Side-chain replacements in a nanobody against an IclR-type HTH protein

The target was an HTH iclR-type domain-containing protein from Microbacteriaceae.

Target sequence: MTHESHFVDADSWVAAVDHVVGHPAARPILDETGMEPGTLLAVARVEAVRADAGGIALLSHEQLAECTGLPRATVLRARLALIELGLEHLATAPGAPGTIRRLLCLHCATA

Starting nanobody, numbered sequentially along the chain: QVQLVESGGALVQPGGSLRLSCAASGFTISSSFMRWYRQAPGKEREWVATIGRSASYTAYEDSVKGRFTISRDDARNTVYLQMNSLKPEDTAVYYCAKYFAASGYKPSASSWGQGTQVTVSS

Backbone model:
Amino acid sequence: MTHESHFVDADSWVAAVDHVVGHPAARPILDETGMEPGTLLAVARVEAVRADAGGIALLSHEQLAECTGLPRATVLRARLALIELGLEHLATAPGAPGTIRRLLCLHCATA
Amino acid sequence: QVQLVESGGALVQPGGSLRLSCAASGFTISSSFMRWYRQAPGKEREWVATIGRSASYTAYEDSVKGRFTISRDDARNTVYLQMNSLKPEDTAVYYCAKYFAASGYKPSASSWGQGTQVTVSS
């Protein structure tokens, strides 16, 4: 990982998502993924509440879609947008080779 | 290792033009959003422009919109910033980046190159 993850709590992470999606620099990412800021934020709120204390996302795409009431394809695009915004990071788990974890973070590297 | 090398910065008169280049190595830019930032003396590093993986997805900071154009040449693994109608307030060190770093959200210091100095002097 080329920079550090700083998940503090769900509220702080959601506030960061809200701040970032409102910035003009995010617009190309939102456009490419077909995401509206409000939809992305709705997904982010559920994801943060359901993450563990260390910021590991615990819901599958399907579970997140059920919780938000959004189509699975929309949830997938929202999570892709979060990765491009540096707010999520996919990493392998220590001690469990082949297991990919989704980390909620403020300074994710794209390795 | 990921490396970004900015070049093309110069001293130029107001109204002049410059083209900045950002040569990337250690990754292929075709898979990445690419961005330009700038930092004026005594100020925080600020976002200037973004280009998506498709060149049709672009965005610009308001004060440069219509004057600056970000572009990419994926075959040369290089990003450009064409700067026209330059003003003294454009004076800054310019950096390219593969990471999102807007407002209070910034990647680590190891994500930045040395930058290239642009000076617009009346």

Every structure and every effect on binding described here was predicted by computation, and none was measured.

The first trial made the replacements F33->Y + P107->Y in the nanobody. Judged against the starting design, the variant's predicted hold on the target was neither firmer nor looser. In CDR1, Y33 kept the phenylalanine's contacts with target P28, I29, E32 and E84 and added a hydrogen bond to E32. In CDR3, where proline had only grazed target H107, Y107 lay against H107 and A109 and hydrogen-bonded to the C108 backbone. Binder Y105, however, lost contact with target V20. The added bonds brought no net gain, and the starting design remained the current lead.

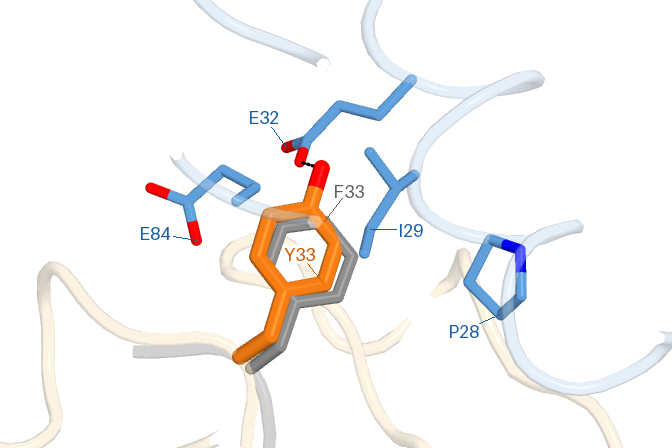
F33->Y beside target P28, I29, E32 and E84, with the old side chain gray, the new one orange and target residues blue. These views use one predicted model apiece and draw its polar contacts as dashes; some don't hold up in repeat predictions, and the text doesn't count them.

The second trial tested F100->V + Y105->S in CDR3. Had this pair gone ahead, the current lead would have been by far the better predicted binder. F100 had rested on a nonpolar patch formed by target V20, A25, A26 and L85, and Y105 on target V20, L106 and H107. With both rings gone, the nanobody could not be placed reliably. Loss of hydrophobic burial was a likely cause, though neither replacement could be singled out.

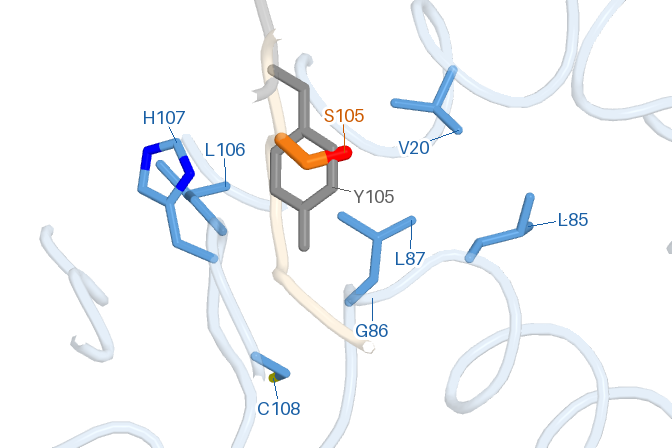
Y105->S, laid onto the earlier design's pose, near target V20, L85, L106 and H107.

The third trial, K98->S + Y99->L in CDR3, drew a prediction of weaker binding. K98 had only brushed target T110, while Y99 had leaned on A109 and T110. The variant yielded no dependable model of the complex, so there were no new contacts to explain the loss, and the pair was dropped.

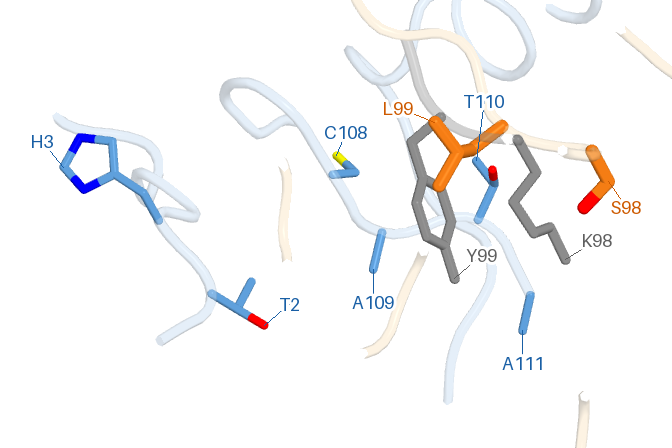
K98->S + Y99->L near target T2, H3 and C108 through A111.

The fourth trial made Y57->S in CDR2. Compared with the current lead, the variant had a firmer modelled hold. The tyrosine had spread across target P28, D31 and E32, whereas serine touched only E32 and formed a hydrogen bond with it. The nanobody shifted, and the backbone of its S54 also bonded to E32. A small polar side chain probably let this loop settle more favorably around the carboxylate. The variant became the current lead.

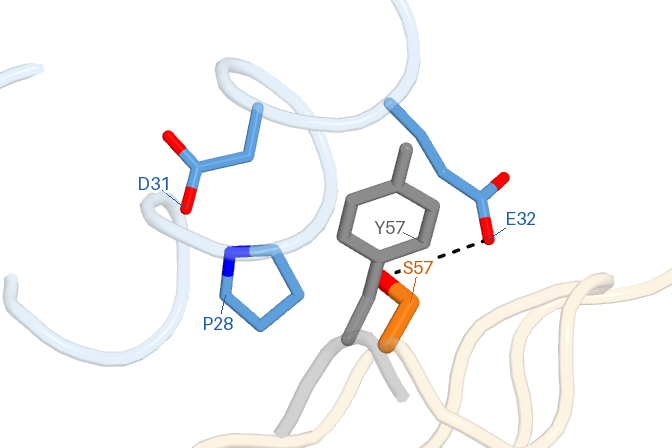
Y57->S beside target P28, D31 and E32.

The fifth trial introduced R53->K in the same loop. With it in place, the current lead was outperformed in predicted binding. Arginine had formed salt bridges with target E32 and E84; lysine kept only the one to E84, along with the backbone hydrogen bond to E32. Elsewhere, binder Y99 regained contact with target T110. These contacts did not readily explain why one salt bridge served better than two. K53 was carried forward.

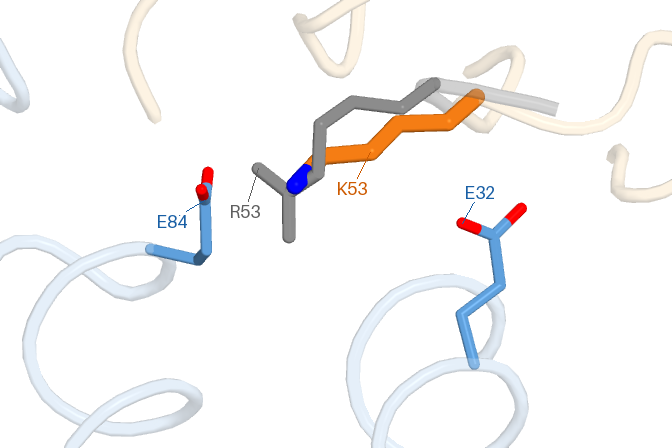
R53->K with target E32 and E84.

For the sixth trial, S103->N + Y105->H in CDR3, the computed verdict was no real difference. S103 had skimmed target H19 and H23, and N103 settled against H19 with a backbone hydrogen bond. Position 105 exchanged contacts with target H3 and H107 for contact with V20 and hydrogen bonds to the backbones of G86 and L106. The new bonds may only have repaid the cost of displacing water. Neither replacement was kept.

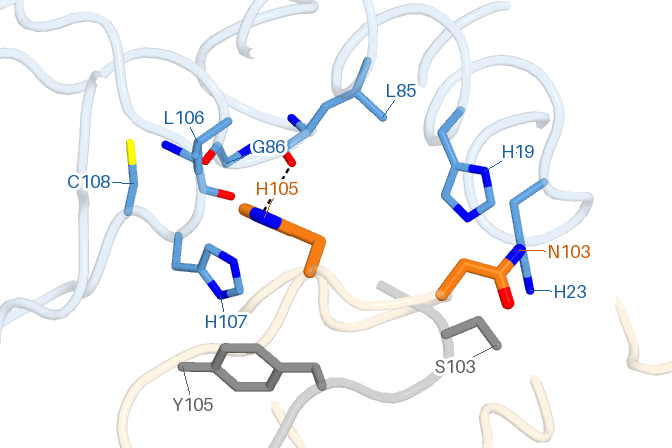
S103->N + Y105->H near target H19, H23, G86, L106 and H107, with the old binder laid onto the new pose.

The seventh trial made F100->M. Set against the current lead, the variant's predicted hold was looser. The phenylalanine had touched target V20, A25, A26, I29 and L85, but methionine found no lasting contact. The nanobody moved, and its Y99 and Y105 parted from target T110 and H107, respectively. Hydrophobicity alone seemed insufficient for this patch, where a flexible chain could not stand in for a flat, rigid ring. F100 stayed.

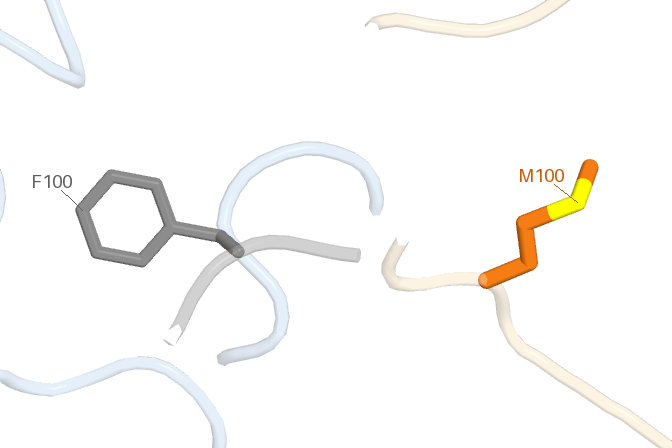
F100->M, with the old binder laid onto the new pose and no target residue near enough to be drawn.

The eighth trial combined S57->Y + K106->G. If adopted, the pair would have given a poorer predicted binder than the current lead. The restored tyrosine again covered target P28, D31 and E32, giving up serine's hydrogen bond. In CDR3, G106 made a backbone hydrogen bond to target H107 where lysine had lacked a stable partner, and binder K53 gained contact with target E32. The loss was consistent with undoing the fourth trial, although glycine's flexibility might have contributed.

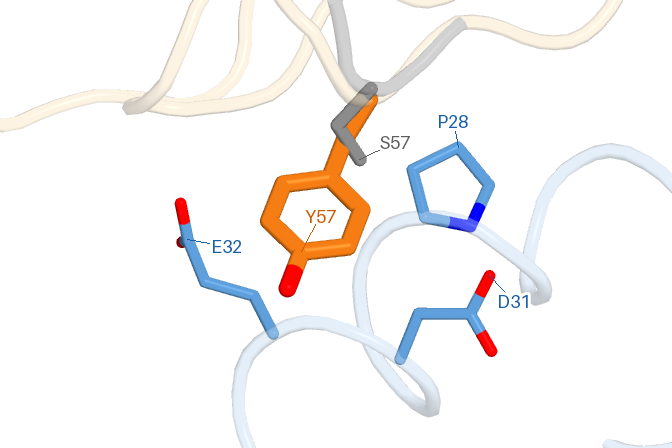
S57->Y beside target P28, D31 and E32.

The ninth trial, S57->D + Y99->D, was called far worse for predicted binding. D57 lost serine's hydrogen bond and put a negative charge close to target E32. D99 replaced the tyrosine's packing against target T110 with hydrogen bonds to that residue and contact with A109, while the binder's K106 backbone bonded to target H107. Repulsion between carboxylates was the likeliest cause, though the trial did not isolate it. The variant was discarded.

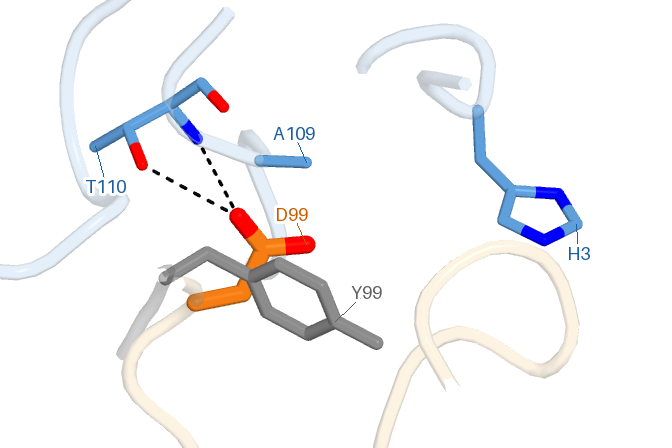
Y99->D near target H3, A109 and T110.

The tenth trial paired Y99->D + A102->V. Relative to the current lead, the computed grip on the target was firmer. Position 99 lost its contact with target T110 and found no consistent substitute, while V102 reached target H23, where alanine had made no stable contact. Valine's extra nonpolar surface may have helped, but the credit could not be divided. Since D99 was tolerated here, D57 looked more clearly responsible for the previous loss. D99 and V102 both entered the current lead.

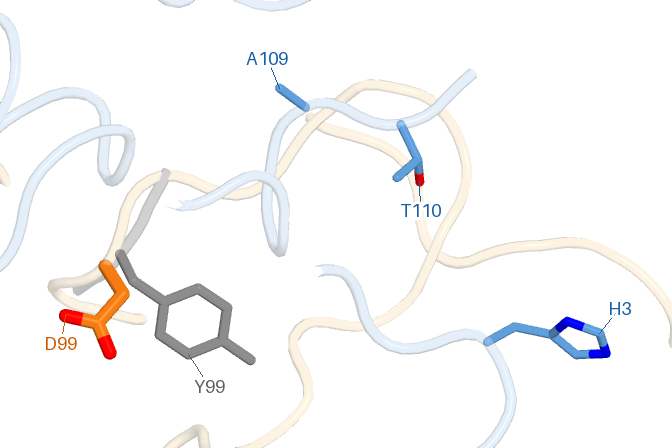
Y99->D with target H3, A109 and T110.

The eleventh trial made R35->Y in CDR1. Once it went in, the variant was predicted to outperform the current lead. Arginine had been at the edge of contact with target I29 and E84, and tyrosine was equally marginal against A25 and I29. The nanobody repositioned, however, and its T50 gained a hydrogen bond to the backbone of target A25. The benefit therefore appeared indirect, arising from how the neighboring residues were seated. Y35 was retained.

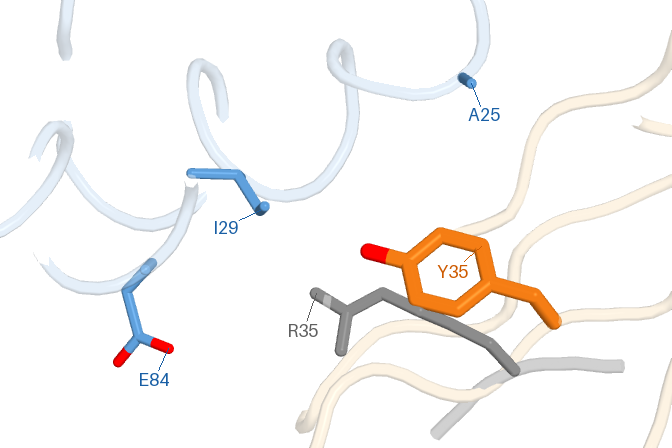
R35->Y near target A25, I29 and E84.

For the twelfth trial, T50->D in CDR2, the prediction was far weaker binding. Threonine had both bonded to the backbone of target A25 and rested against P28; with aspartate, no reliable arrangement emerged. A carboxylate cannot donate a hydrogen bond as a hydroxyl can, and burying its charge beside proline would probably be costly. T50 was kept.

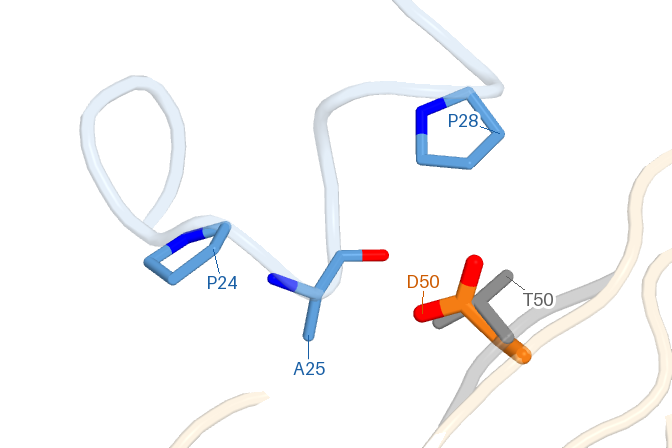
T50->D, laid onto the earlier design's pose, near target P24, A25 and P28.

The thirteenth trial tested F100->W. Judged against the current lead, the modelled hold was looser. Tryptophan touched the same target residues as phenylalanine, namely V20, A25, A26, I29 and L85, so the contacts alone did not explain the decline. Taken with the methionine result, it suggested a patch sensitive to shape and best fitted by the phenyl ring, which remained.

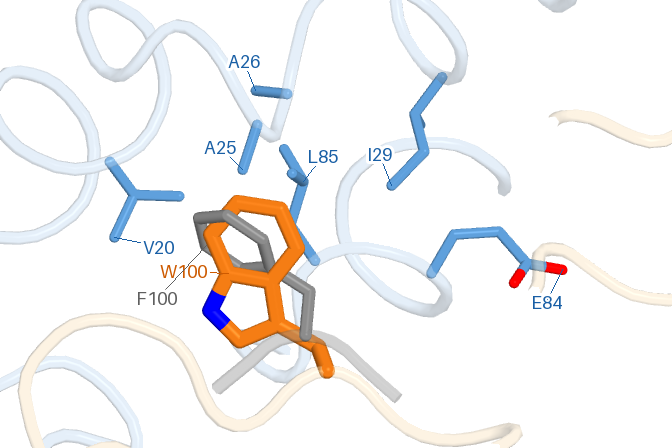
F100->W among target V20, A25, A26, I29, E84 and L85.

The fourteenth trial made Y105->D. Had it gone ahead, the current lead would have been roughly matched in predicted binding. The tyrosine by now lay along target helix residues A15, A16 and H19. Aspartate kept only H19, while binder V102 gained a backbone hydrogen bond to target H107. Either that bond compensated or the ring had contributed little. The current lead was unchanged.

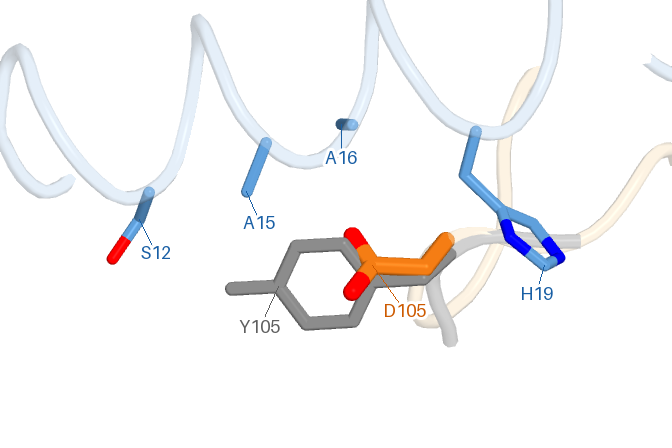
Y105->D beside target S12, A15, A16 and H19.

The fifteenth trial, F33->K, received a computed verdict of far worse. Lysine preserved the contacts with target P28, I29, E32 and E84 and added salt bridges to both glutamates. Yet the nanobody shifted, breaking the hydrogen bond from its T50 to target A25 and the salt bridge from its K53 to target E84. The new charge may have competed with K53 while removing a ring that supported the whole arrangement. It was not kept.

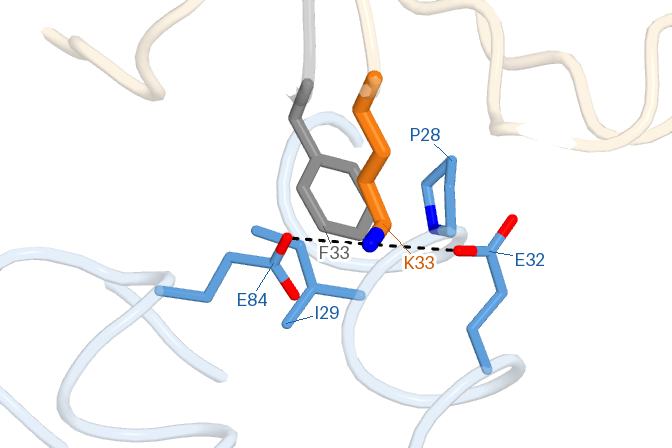
F33->K among target P28, I29, E32 and E84.

The sixteenth trial introduced Y105->N. Next to the current lead, the variant's expected hold was about as firm. Asparagine maintained contact with target A16 and H19 and lost A15. Together with the aspartate result, this implied that the helix surface had no particular need for an aromatic partner. The current lead kept Y105.

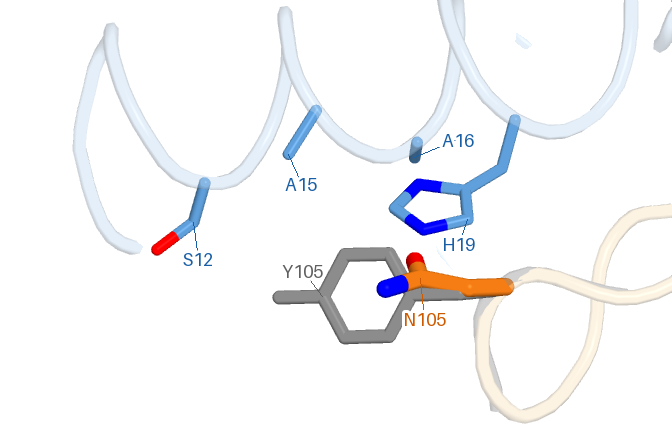
Y105->N beside target S12, A15, A16 and H19.

The seventeenth trial made F33->I. Adopting it would have left a weaker predicted binder than the current lead. Of the ring's target partners P28, I29, E32 and E84, isoleucine reached only I29. Binder D99 gained a hydrogen bond to target T110, and binder Y105 met target V20, without making up the difference. A branched aliphatic side chain apparently lacked the breadth to span this site.

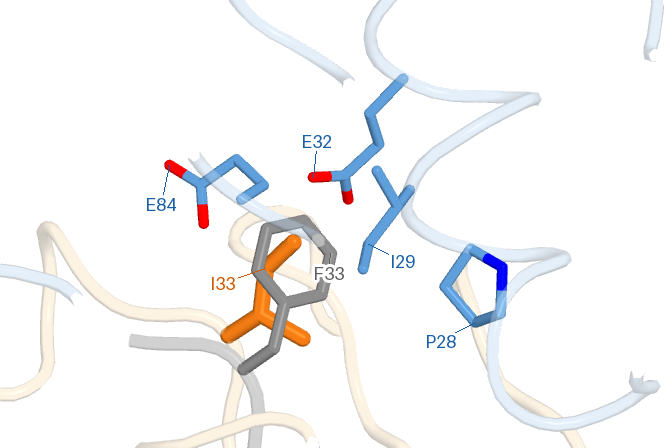
F33->I among target P28, I29, E32 and E84.

For the eighteenth trial, G104->H in CDR3, the prediction was no appreciable difference. Glycine had made no persistent contact, and histidine merely grazed target H107, so the position probably lay too far toward the rim to matter. The replacement was not taken up.

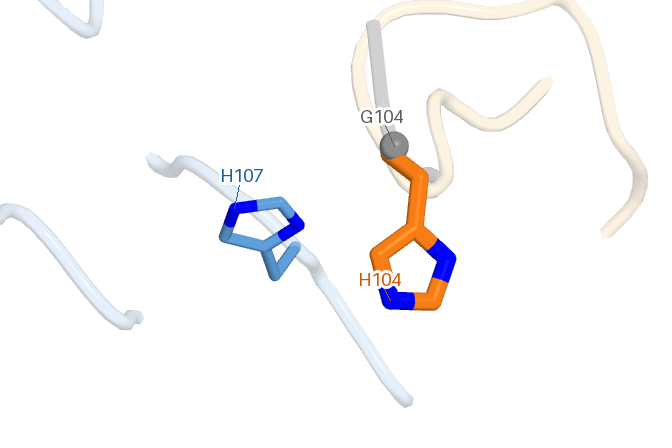
G104->H near target H107.

The best design overall came from the eleventh trial and carried R35->Y + R53->K + Y57->S + Y99->D + A102->V. Its predicted binding was far better than that of the starting design, and its interface was modelled with confidence.

Final sequence: QVQLVESGGALVQPGGSLRLSCAASGFTISSSFMYWYRQAPGKEREWVATIGKSASSTAYEDSVKGRFTISRDDARNTVYLQMNSLKPEDTAVYYCAKDFAVSGYKPSASSWGQGTQVTVSS

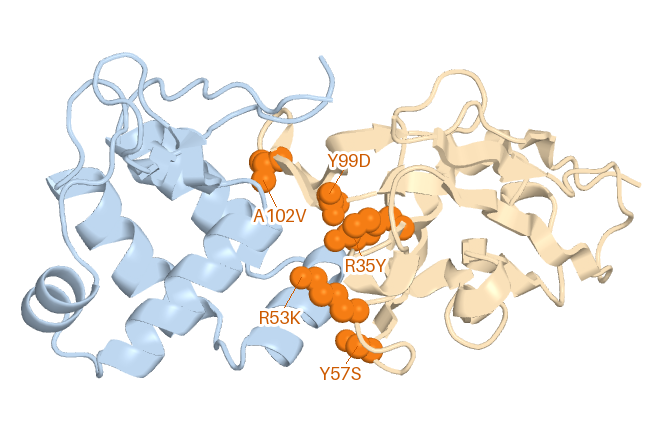
The whole final complex, with the target pale blue, the binder pale orange and the side chains that differ from the start as orange spheres.

The predictions favored a binder built around two phenylalanines: F33 across target P28, I29, E32 and E84, and F100 on the nonpolar patch of target V20, A25, A26, I29 and L85. Alongside them, binder W47 covered target H23, P24 and A25, and binder T50 and A59 met target P28. With tyrosine at binder position 35, T50 also hydrogen-bonded to the target's A25 backbone. The target's glutamates were best served by CDR2, with lysine at 53 pairing with E84, and a small hydroxyl side chain at 57 joining the backbones of 53 and 54 in bonding to E32. In CDR3, D99 and V102 were favored as a pair, while positions 104 and 105 tolerated polar alternatives.

The predictions argued against aspartate at binder position 50 and probably at 57, a bulky ring at 57, lysine or isoleucine at 33, and a more flexible or larger side chain at 100. Additional hydrogen bonds and salt bridges did not by themselves improve predicted binding, and every favored variant left both phenylalanines in place.